A helical minibinder against an ATP synthase C subunit

A surface that mixes charged and nonpolar side chains asks two things of a partner: to cover the nonpolar patches, and to compensate the neighbouring charges for the water they lose. The site considered here, on the ATP synthase C subunit from Desulfurobacteriaceae, is such a surface, built mostly from helices. All structures and effects described are computational predictions, assessed at the interface, and none is a measurement.

Target sequence: MLIRTASLGRLNAVCRSIISNLLGTELLRKLVKTGSLKEVSQILKGTSYSKFIIGSSKSKLLKGINDYFYYLLNKLYKIYPLEELKEFFLVRDRGIVLEKVLKNKELKNFGLVYADFLNVITVFKYRIIEGLSVEKVAPYLFTKGSLKNLLPQMLRASSLKELSRVLPFPKEPKSYGEFRKEIFLFHVSSLRKLLLGYPFKPVISFVILRLKEIEKMNLTAIIEGISGNFNREEIEEMIVDIS

Starting binder sequence: MSEDFIKKERELLEAIAETEAIIEELERRLEEAKRNSPDGSSPEVKELEAALIEEQRKLAYLKIELNDLRNGNF

In silico complex, binder last:
Amino acid sequence: MLIRTASLGRLNAVCRSIISNLLGTELLRKLVKTGSLKEVSQILKGTSYSKFIIGSSKSKLLKGINDYFYYLLNKLYKIYPLEELKEFFLVRDRGIVLEKVLKNKELKNFGLVYADFLNVITVFKYRIIEGLSVEKVAPYLFTKGSLKNLLPQMLRASSLKELSRVLPFPKEPKSYGEFRKEIFLFHVSSLRKLLLGYPFKPVISFVILRLKEIEKMNLTAIIEGISGNFNREEIEEMIVDIS
Amino acid sequence: MSEDFIKKERELLEAIAETEAIIEELERRLEEAKRNSPDGSSPEVKELEAALIEEQRKLAYLKIELNDLRNGNF
Repeated sequence: MLIRTASLGRLNAVCRSIISNLLGTELLRKLVKTGSLKEVSQILKGTSYSKFIIGSSKSKLLKGINDYFYYLLNKLYKIYPLEELKEFFLVRDRGIVLEKVLKNKELKNFGLVYADFLNVITVFKYRIIEGLSVEKVAPYLFTKGSLKNLLPQMLRASSLKELSRVLPFPKEPKSYGEFRKEIFLFHVSSLRKLLLGYPFKPVISFVILRLKEIEKMNLTAIIEGISGNFNREEIEEMIVDIS
Repeated sequence: MSEDFIKKERELLEAIAETEAIIEELERRLEEAKRNSPDGSSPEVKELEAALIEEQRKLAYLKIELNDLRNGNF
């Protein structure tokens, strides 16, 4: 047996274990319903986060959530070392590393999925929310991805309705919060499609870590929202179902 | 692109620090106002409590936005 084939088998097995431990929508809504960081801590101690949750303060909860993510990153890197894996998930600006991911044949499809996400979220935030001109936003878009032929239409959109008509969303969003959620749901769907077919491919580690990263986003929104006296509806609008 | 990311991150960190300083000052003033009102229900206490809640909500929103930026969700 080749060393590469054995490492990919182990990578796939570990990644499937991580998938089985993703926090589902029902657990996330239970966390929101508590309105209490102490109860959030207690519930998370019953999950794969248990060894990383060492207290119930905001700072200890957020640190634990981050520590678990980086533990998984290092675990997957040790099983199948890819320079791009660490670079992508540790860098502060992913646009710089994205071209490197796109150049690796075995990682290219993840890079295309992520480029689509960046292009849509960039247009949403800077063209629609902030109202910046096409000339100011266009330089930040990637000319790659499955949506690349839609980029001119996306850039020209000047309203939420216009942008939603260009994009392949399953329903038309009615608010900025709902539209943001649809962007993330489209991204998650695209990520999960990369898991289909042949299971022994290095891209699985990128997909799994990106899903865990979105889970970290959900948990952070819950913890910060509870601490900031947000009501349940405000917190629930920020949460994206990844399961 | 990284130059704009660093600028946005810096702006968020500055807004967070400003909001934290305002919260700290409001907490100090609230403590003093409560000492000057033994039953703890003066109009000043209520006004400071409302201001504190609003600044705490602002802080949470800024920190969520910073986390989104740092996790490639911007």

The 74-residue binder has two helices and a short C-terminal tail. Its first helix lies near target R92, D93 and E130, its second runs from target F230 toward R180, and its tail reaches target F184 and K125. Each design modifies the reference, the best binder so far, which is initially the starting sequence.

The first design is Q56Y/I64Y/N73L. Binder Q56 grazes target G228 and N229, I64 rests against target A221, E224 and M238, and N73 touches target F184 while hydrogen bonding to R210. Predicted binding is greatly reduced, and no reliable bound arrangement emerges. Crowding at position 64 and the lost amide at 73 are both plausible causes.

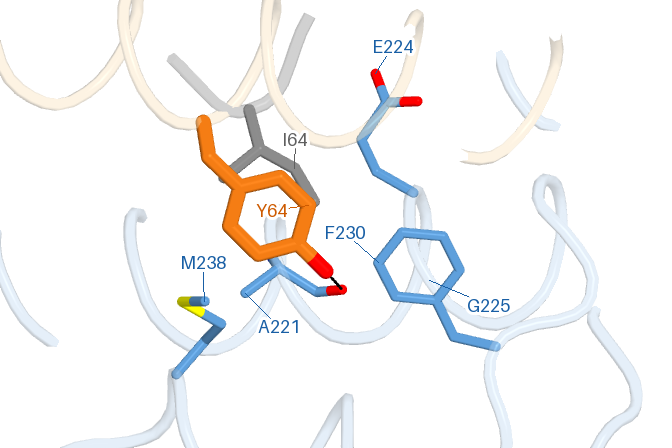
I64Y beside target A221, E224 and M238, with the old side chain gray, the new one orange and target residues blue. Dashes in these pictures mark polar contacts in a single prediction; the description keeps to bonds found in a majority of the models.

G72K adds a long, charged side chain to the tail, where the glycine backbone hydrogen bonds to target Y114. This is expected to be a much weaker binder, and its placement is uncertain. The tail may lack room for lysine, or may need a backbone shape that lysine disfavors.

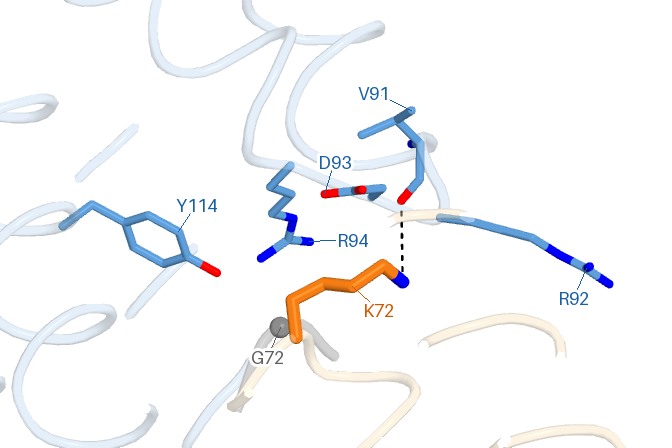
G72K with target R92, D93, R94 and Y114.

F5Q/E9Q/N73E alters both ends of the binder. F5 lies against target R92 and D93, E9 forms a salt bridge with R92, and N73 contacts target F184 and R210. Predicted affinity falls sharply, leaving no dependable complex to inspect. Removing both a ring and a countercharge from around R92 could be costly, though N73E may share responsibility.

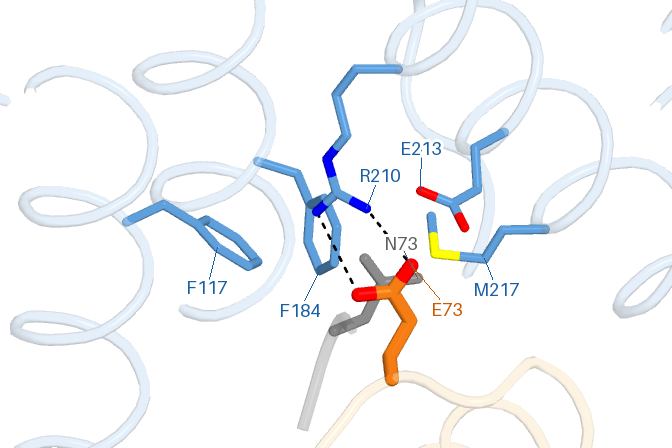
N73E with target F117, F184 and R210.

In F5V/D68E/L69D, the residues replaced are the ring against target R92 and D93, an aspartate paired with target R180, and a leucine that just reaches R92. The combination is expected to hurt. V5, E68 and D69 keep their predecessors' partners, but binder K8 loses its salt bridge to target E130. The smaller valine may seat the first helix less well, although its effect is not isolated.

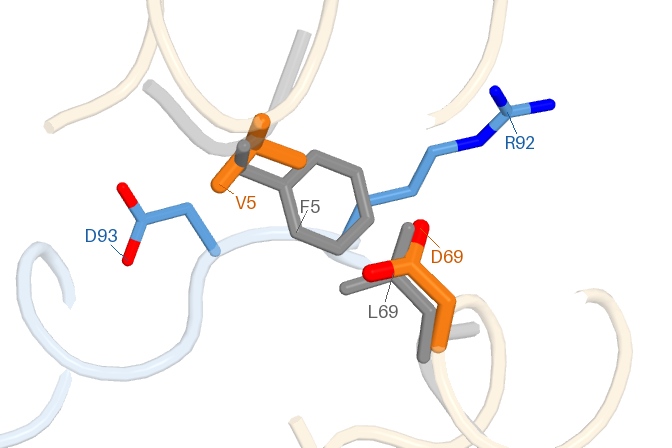
F5V and L69D with target R92 and D93.

F5W/A60I/F74Y enlarges three side chains. F5 meets target R92 and D93, A60 sits against target E224 and F230, and F74 touches target L118 while its backbone hydrogen bonds to K125. Predicted binding is much reduced, and the binder cannot be placed with confidence. A branched residue may not fit the space at position 60, but either new ring could also interfere.

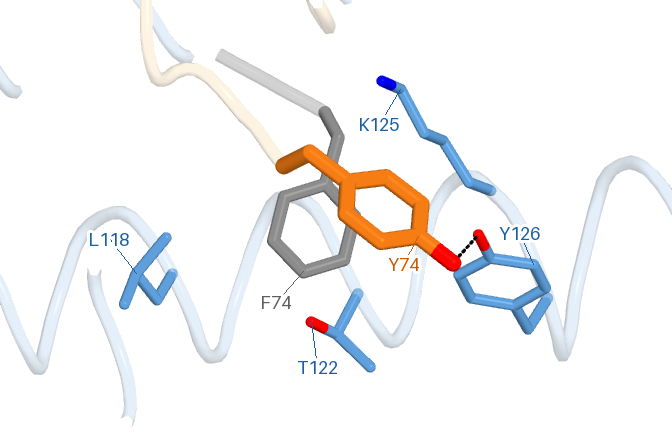
F74Y with target L118, T122, K125 and Y126.

N73K, on its own, puts a positive charge in place of the amide that touches target F184 and hydrogen bonds to R210. Predicted affinity falls, and the bound geometry is unresolved. Repulsion from R210 is a possibility, as is simple loss of the asparagine's fit.

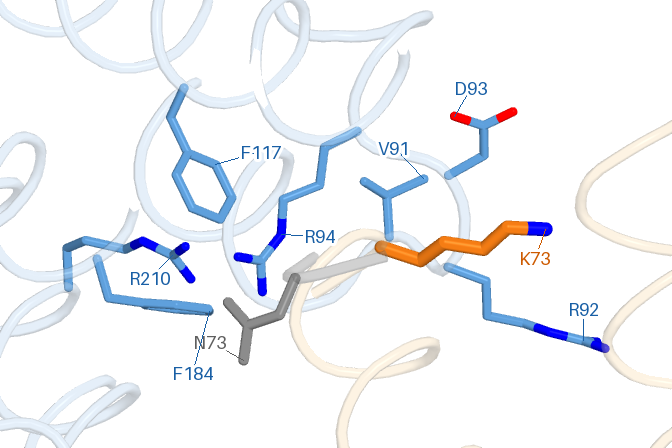
N73K laid onto the reference pose, with target R92, F184 and R210.

N73D gives the same neighbour of target F184 and R210 a negative charge with little change in shape. The result is expected to be a far weaker binder, again without a trustworthy pose. Since both charges are unfavorable, repulsion alone is an inadequate explanation. In this arrangement of the tail, a neutral residue may be easier to shelter beside F184.

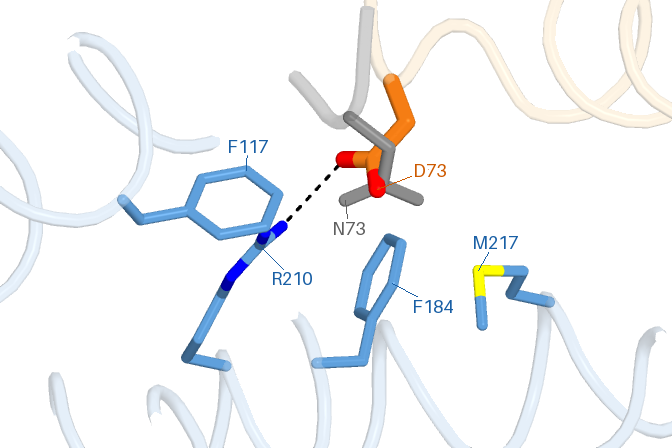
N73D with target F117, F184, R210 and M217.

I53Y changes a residue of the second helix that makes only glancing contact with target N229. Predicted binding is improved, and the design becomes the reference. Y53 now lies against N229, probably because its longer, flat side chain spans a gap at the edge of the interface that isoleucine leaves open.

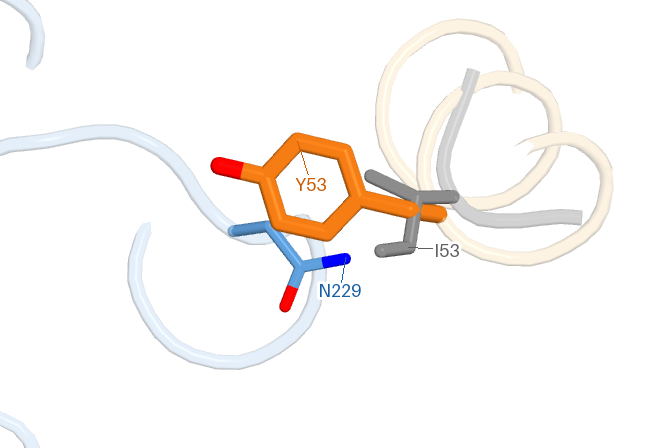
I53Y with target N229.

R57E/A60R/F74M is made on this background. Binder R57 hydrogen bonds to the backbone of target N229, lies along N229 and F230, and pairs with E234. A60 touches target E224 and F230, and F74 now meets target Y126. The substitutions are expected to hurt badly, and no credible complex results. Placing a carboxylate near E234 and a long side chain at position 60 are likely liabilities.

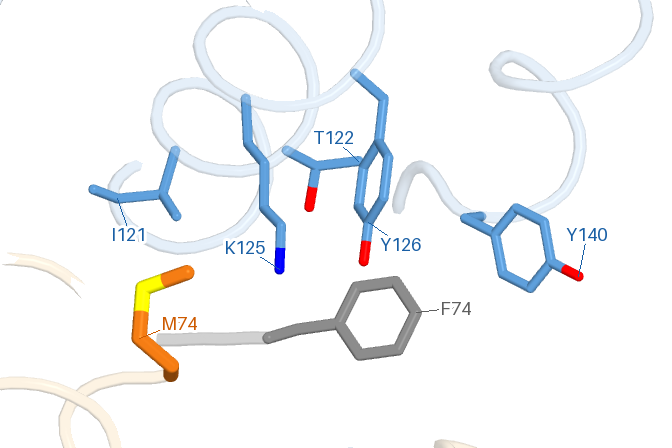
F74M with target I121, K125 and Y126.

K63R/D68W/F74L replaces a lysine that touches target E224 near the like charge of K58, the aspartate paired with target R180, and the ring against target Y126. Predicted affinity rises greatly, and this becomes the reference. R63 keeps the lysine's surroundings, while L74 meets target I121. W68 spreads across target R180, F184, M217, M238 and V240, and binder E65 now pairs with R180. Binder D4 also shifts its hydrogen bond from target Y140 to Y126. Covering a largely nonpolar patch with an indole is the likeliest source of the gain, though no design tests D68W alone.

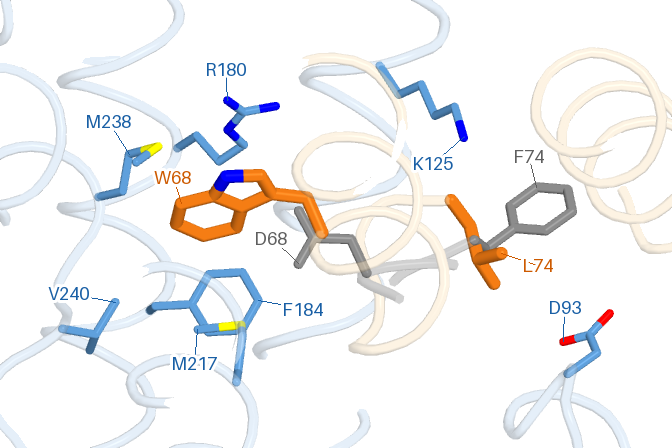
F74L and D68W with target K125, R180, F184, M217, M238 and V240.

F5D/K8N/R57Y removes the ring on target R92, a lysine that lies against target K125 and pairs with E130, and the arginine that engages target N229, F230 and E234. A much weaker binder is expected, with no well-defined position on the target. Salt bridges are given up on both helices, which may be more than the interface can absorb.

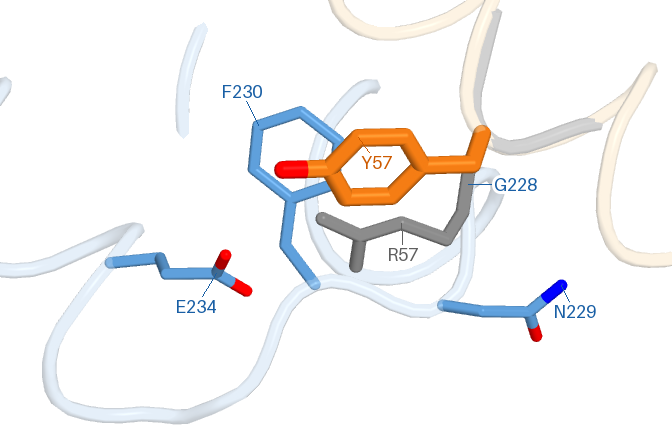
R57Y laid onto the reference pose, with target N229, F230 and E234.

F5E/K8H/N67Y revisits the ring on target R92 and the lysine paired with E130. It also replaces N67, which touches target M217 and T220 and hydrogen bonds to the M217 backbone. Predicted binding drops steeply. E5 takes up a hydrogen bond with target Y126, while binder D4 loses Y126 and S2 loses its bond to target D93. H8 finds no lasting partner, and Y67 retains only T220. One new hydrogen bond apparently cannot offset losses along both helices.

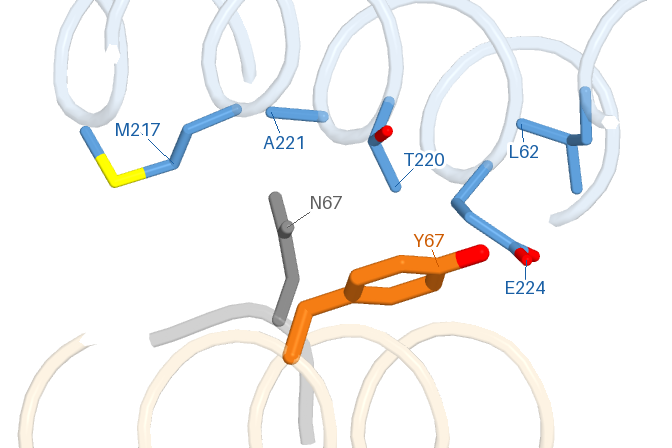
N67Y with target M217, T220 and E224.

G72A adds a methyl group to a glycine that now only brushes target F117, L118 and I121. Predicted binding is essentially unchanged, and the reference stays. A72 does settle against target F117, I121 and F184. The added contact may be offset by lost backbone freedom, a cost that could also apply to the earlier lysine.

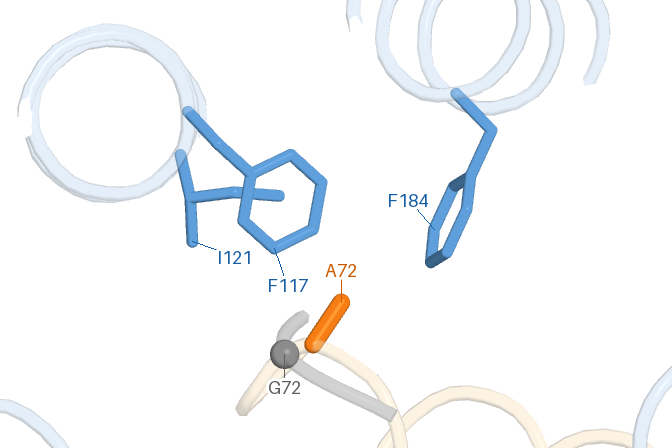
G72A with target F117, I121 and F184.

A60L/I64V/E65P falls within the second helix, where A60 touches target G228 and F230, I64 touches target E224, F230 and M238, and E65 pairs with target R180. Predicted affinity falls a long way, and the pose is unreliable. Proline lacks a backbone NH and may disrupt the helix as well as remove the salt bridge, so this says little about the other two substitutions.

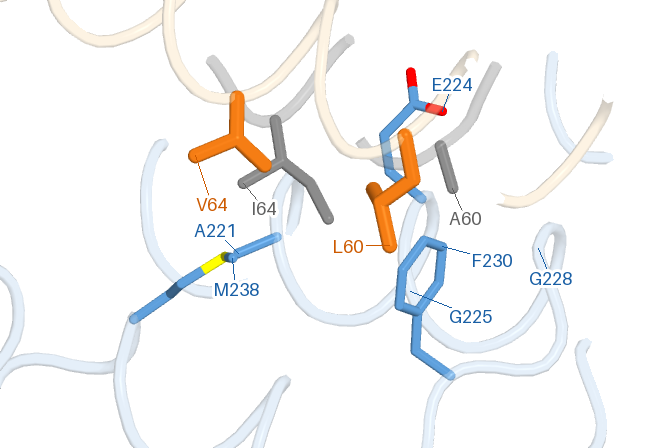
A60L and I64V with target E224, G228, F230 and M238.

E65L replaces the glutamate paired with target R180 by a nonpolar residue well suited to helices. It is expected to hurt. L65 makes no persistent contact, and binder W68 loses touch with target M217 and V240. The salt bridge may therefore help to hold the tryptophan in place.

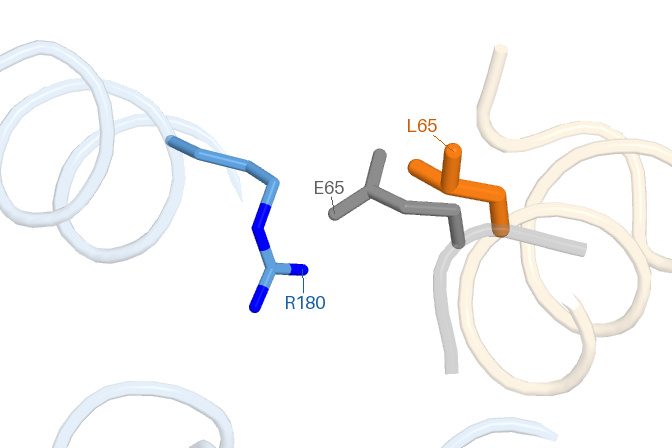
E65L with target R180.

E65W offers target R180 an aromatic face in place of that carboxylate. Predicted binding is greatly reduced. W65 does lie against R180, and binder N71 gains contacts with target E213 and K216, but binder A60 loses target G228 and I64 loses F230. Together with E65L, this suggests that R180 needs a countercharge here more than a nonpolar cover.

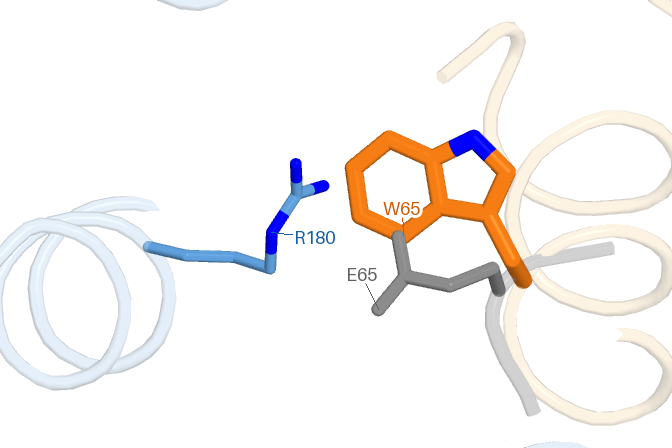
E65W with target R180.

D4N neutralizes an aspartate that touches and hydrogen bonds to target Y126 while lying near the like charge of E130. The design is expected to be a weaker binder. N4 keeps its contacts with Y126, but binder W68 loses target V240 and N71 loses F184. The local contacts do not readily explain this, although the carboxylate may help to balance nearby target K125.

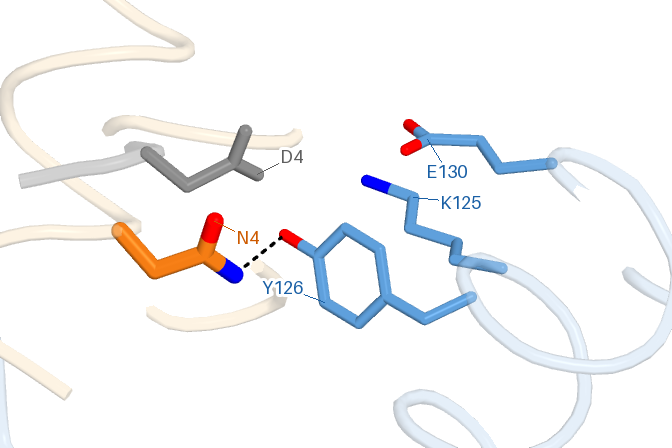
D4N with target K125, Y126 and E130.

K8R/R63A/N73G changes the lysine between target K125 and E130, the arginine that touches target E224 near K58, and an asparagine whose contact is now a backbone hydrogen bond to K125. Predicted binding is improved, and the design becomes the reference. R8 remains near K125 without pairing with E130, and G73 has no regular partner. A63 still touches E224 but carries no charge to oppose K58. That relief may help, as may a more flexible tail, but the contributions cannot be separated. Position 73 has left R210 by this stage, which may be why it tolerates substitution.

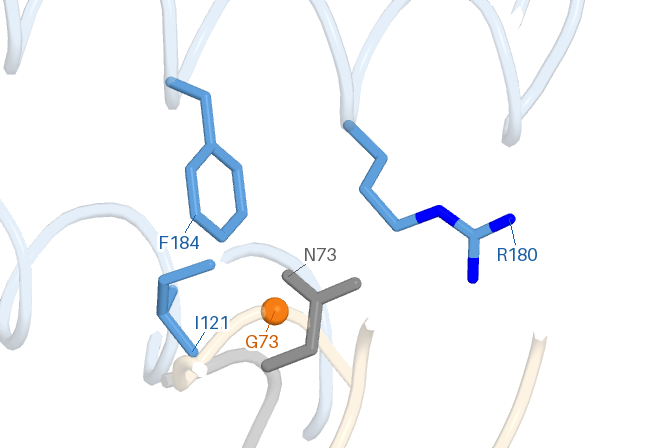
N73G with target I121, R180 and F184.

This last design is the best overall. It carries K8R/I53Y/K63A/D68W/N73G/F74L, has a confidently modelled interface, and is expected to be a much stronger binder than the starting sequence.

Final binder sequence: MSEDFIKRERELLEAIAETEAIIEELERRLEEAKRNSPDGSSPEVKELEAALYEEQRKLAYLAIELNWLRNGGL

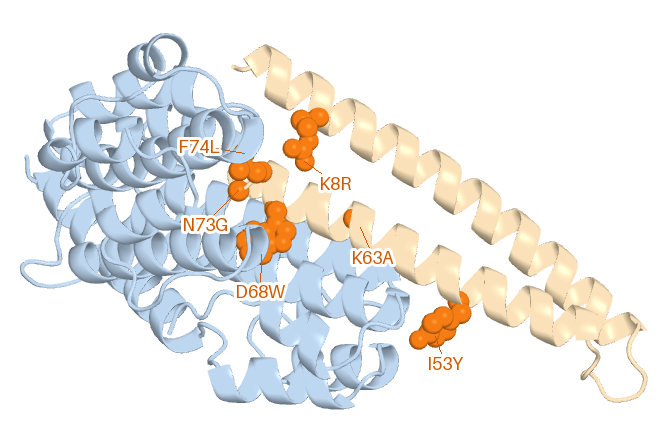
The final complex, with the target pale blue, the binder pale orange and side chains that differ from the start as orange spheres.

The predictions favor a binder whose second helix carries most of the interface. It has a large aromatic residue at 68 over target F184, M217, M238 and V240, a glutamate at 65 for target R180, and a tyrosine at 53 against target N229. Between them, the best design keeps R57 for target E234, a small A60 and an aliphatic I64 against target F230, and the amide of N67 for the M217 backbone, while a neutral residue at 63 avoids opposing target K58. On the first helix, aspartate is preferred to asparagine at 4, where it ends up engaging target K125 and Y126, and F5 and E9 remain beside target R92. The tail suits small, neutral residues at 72 and 73, with leucine at 74 against target I121 and F124.

The clearest things to avoid are a nonpolar residue at 65 and, at least in the starting arrangement of the tail, lysine at 72 or either charge at 73. Replacing F5 or R57, or enlarging A60, always accompanies weaker predicted binding, but only in combination with other substitutions, so those cautions are less certain.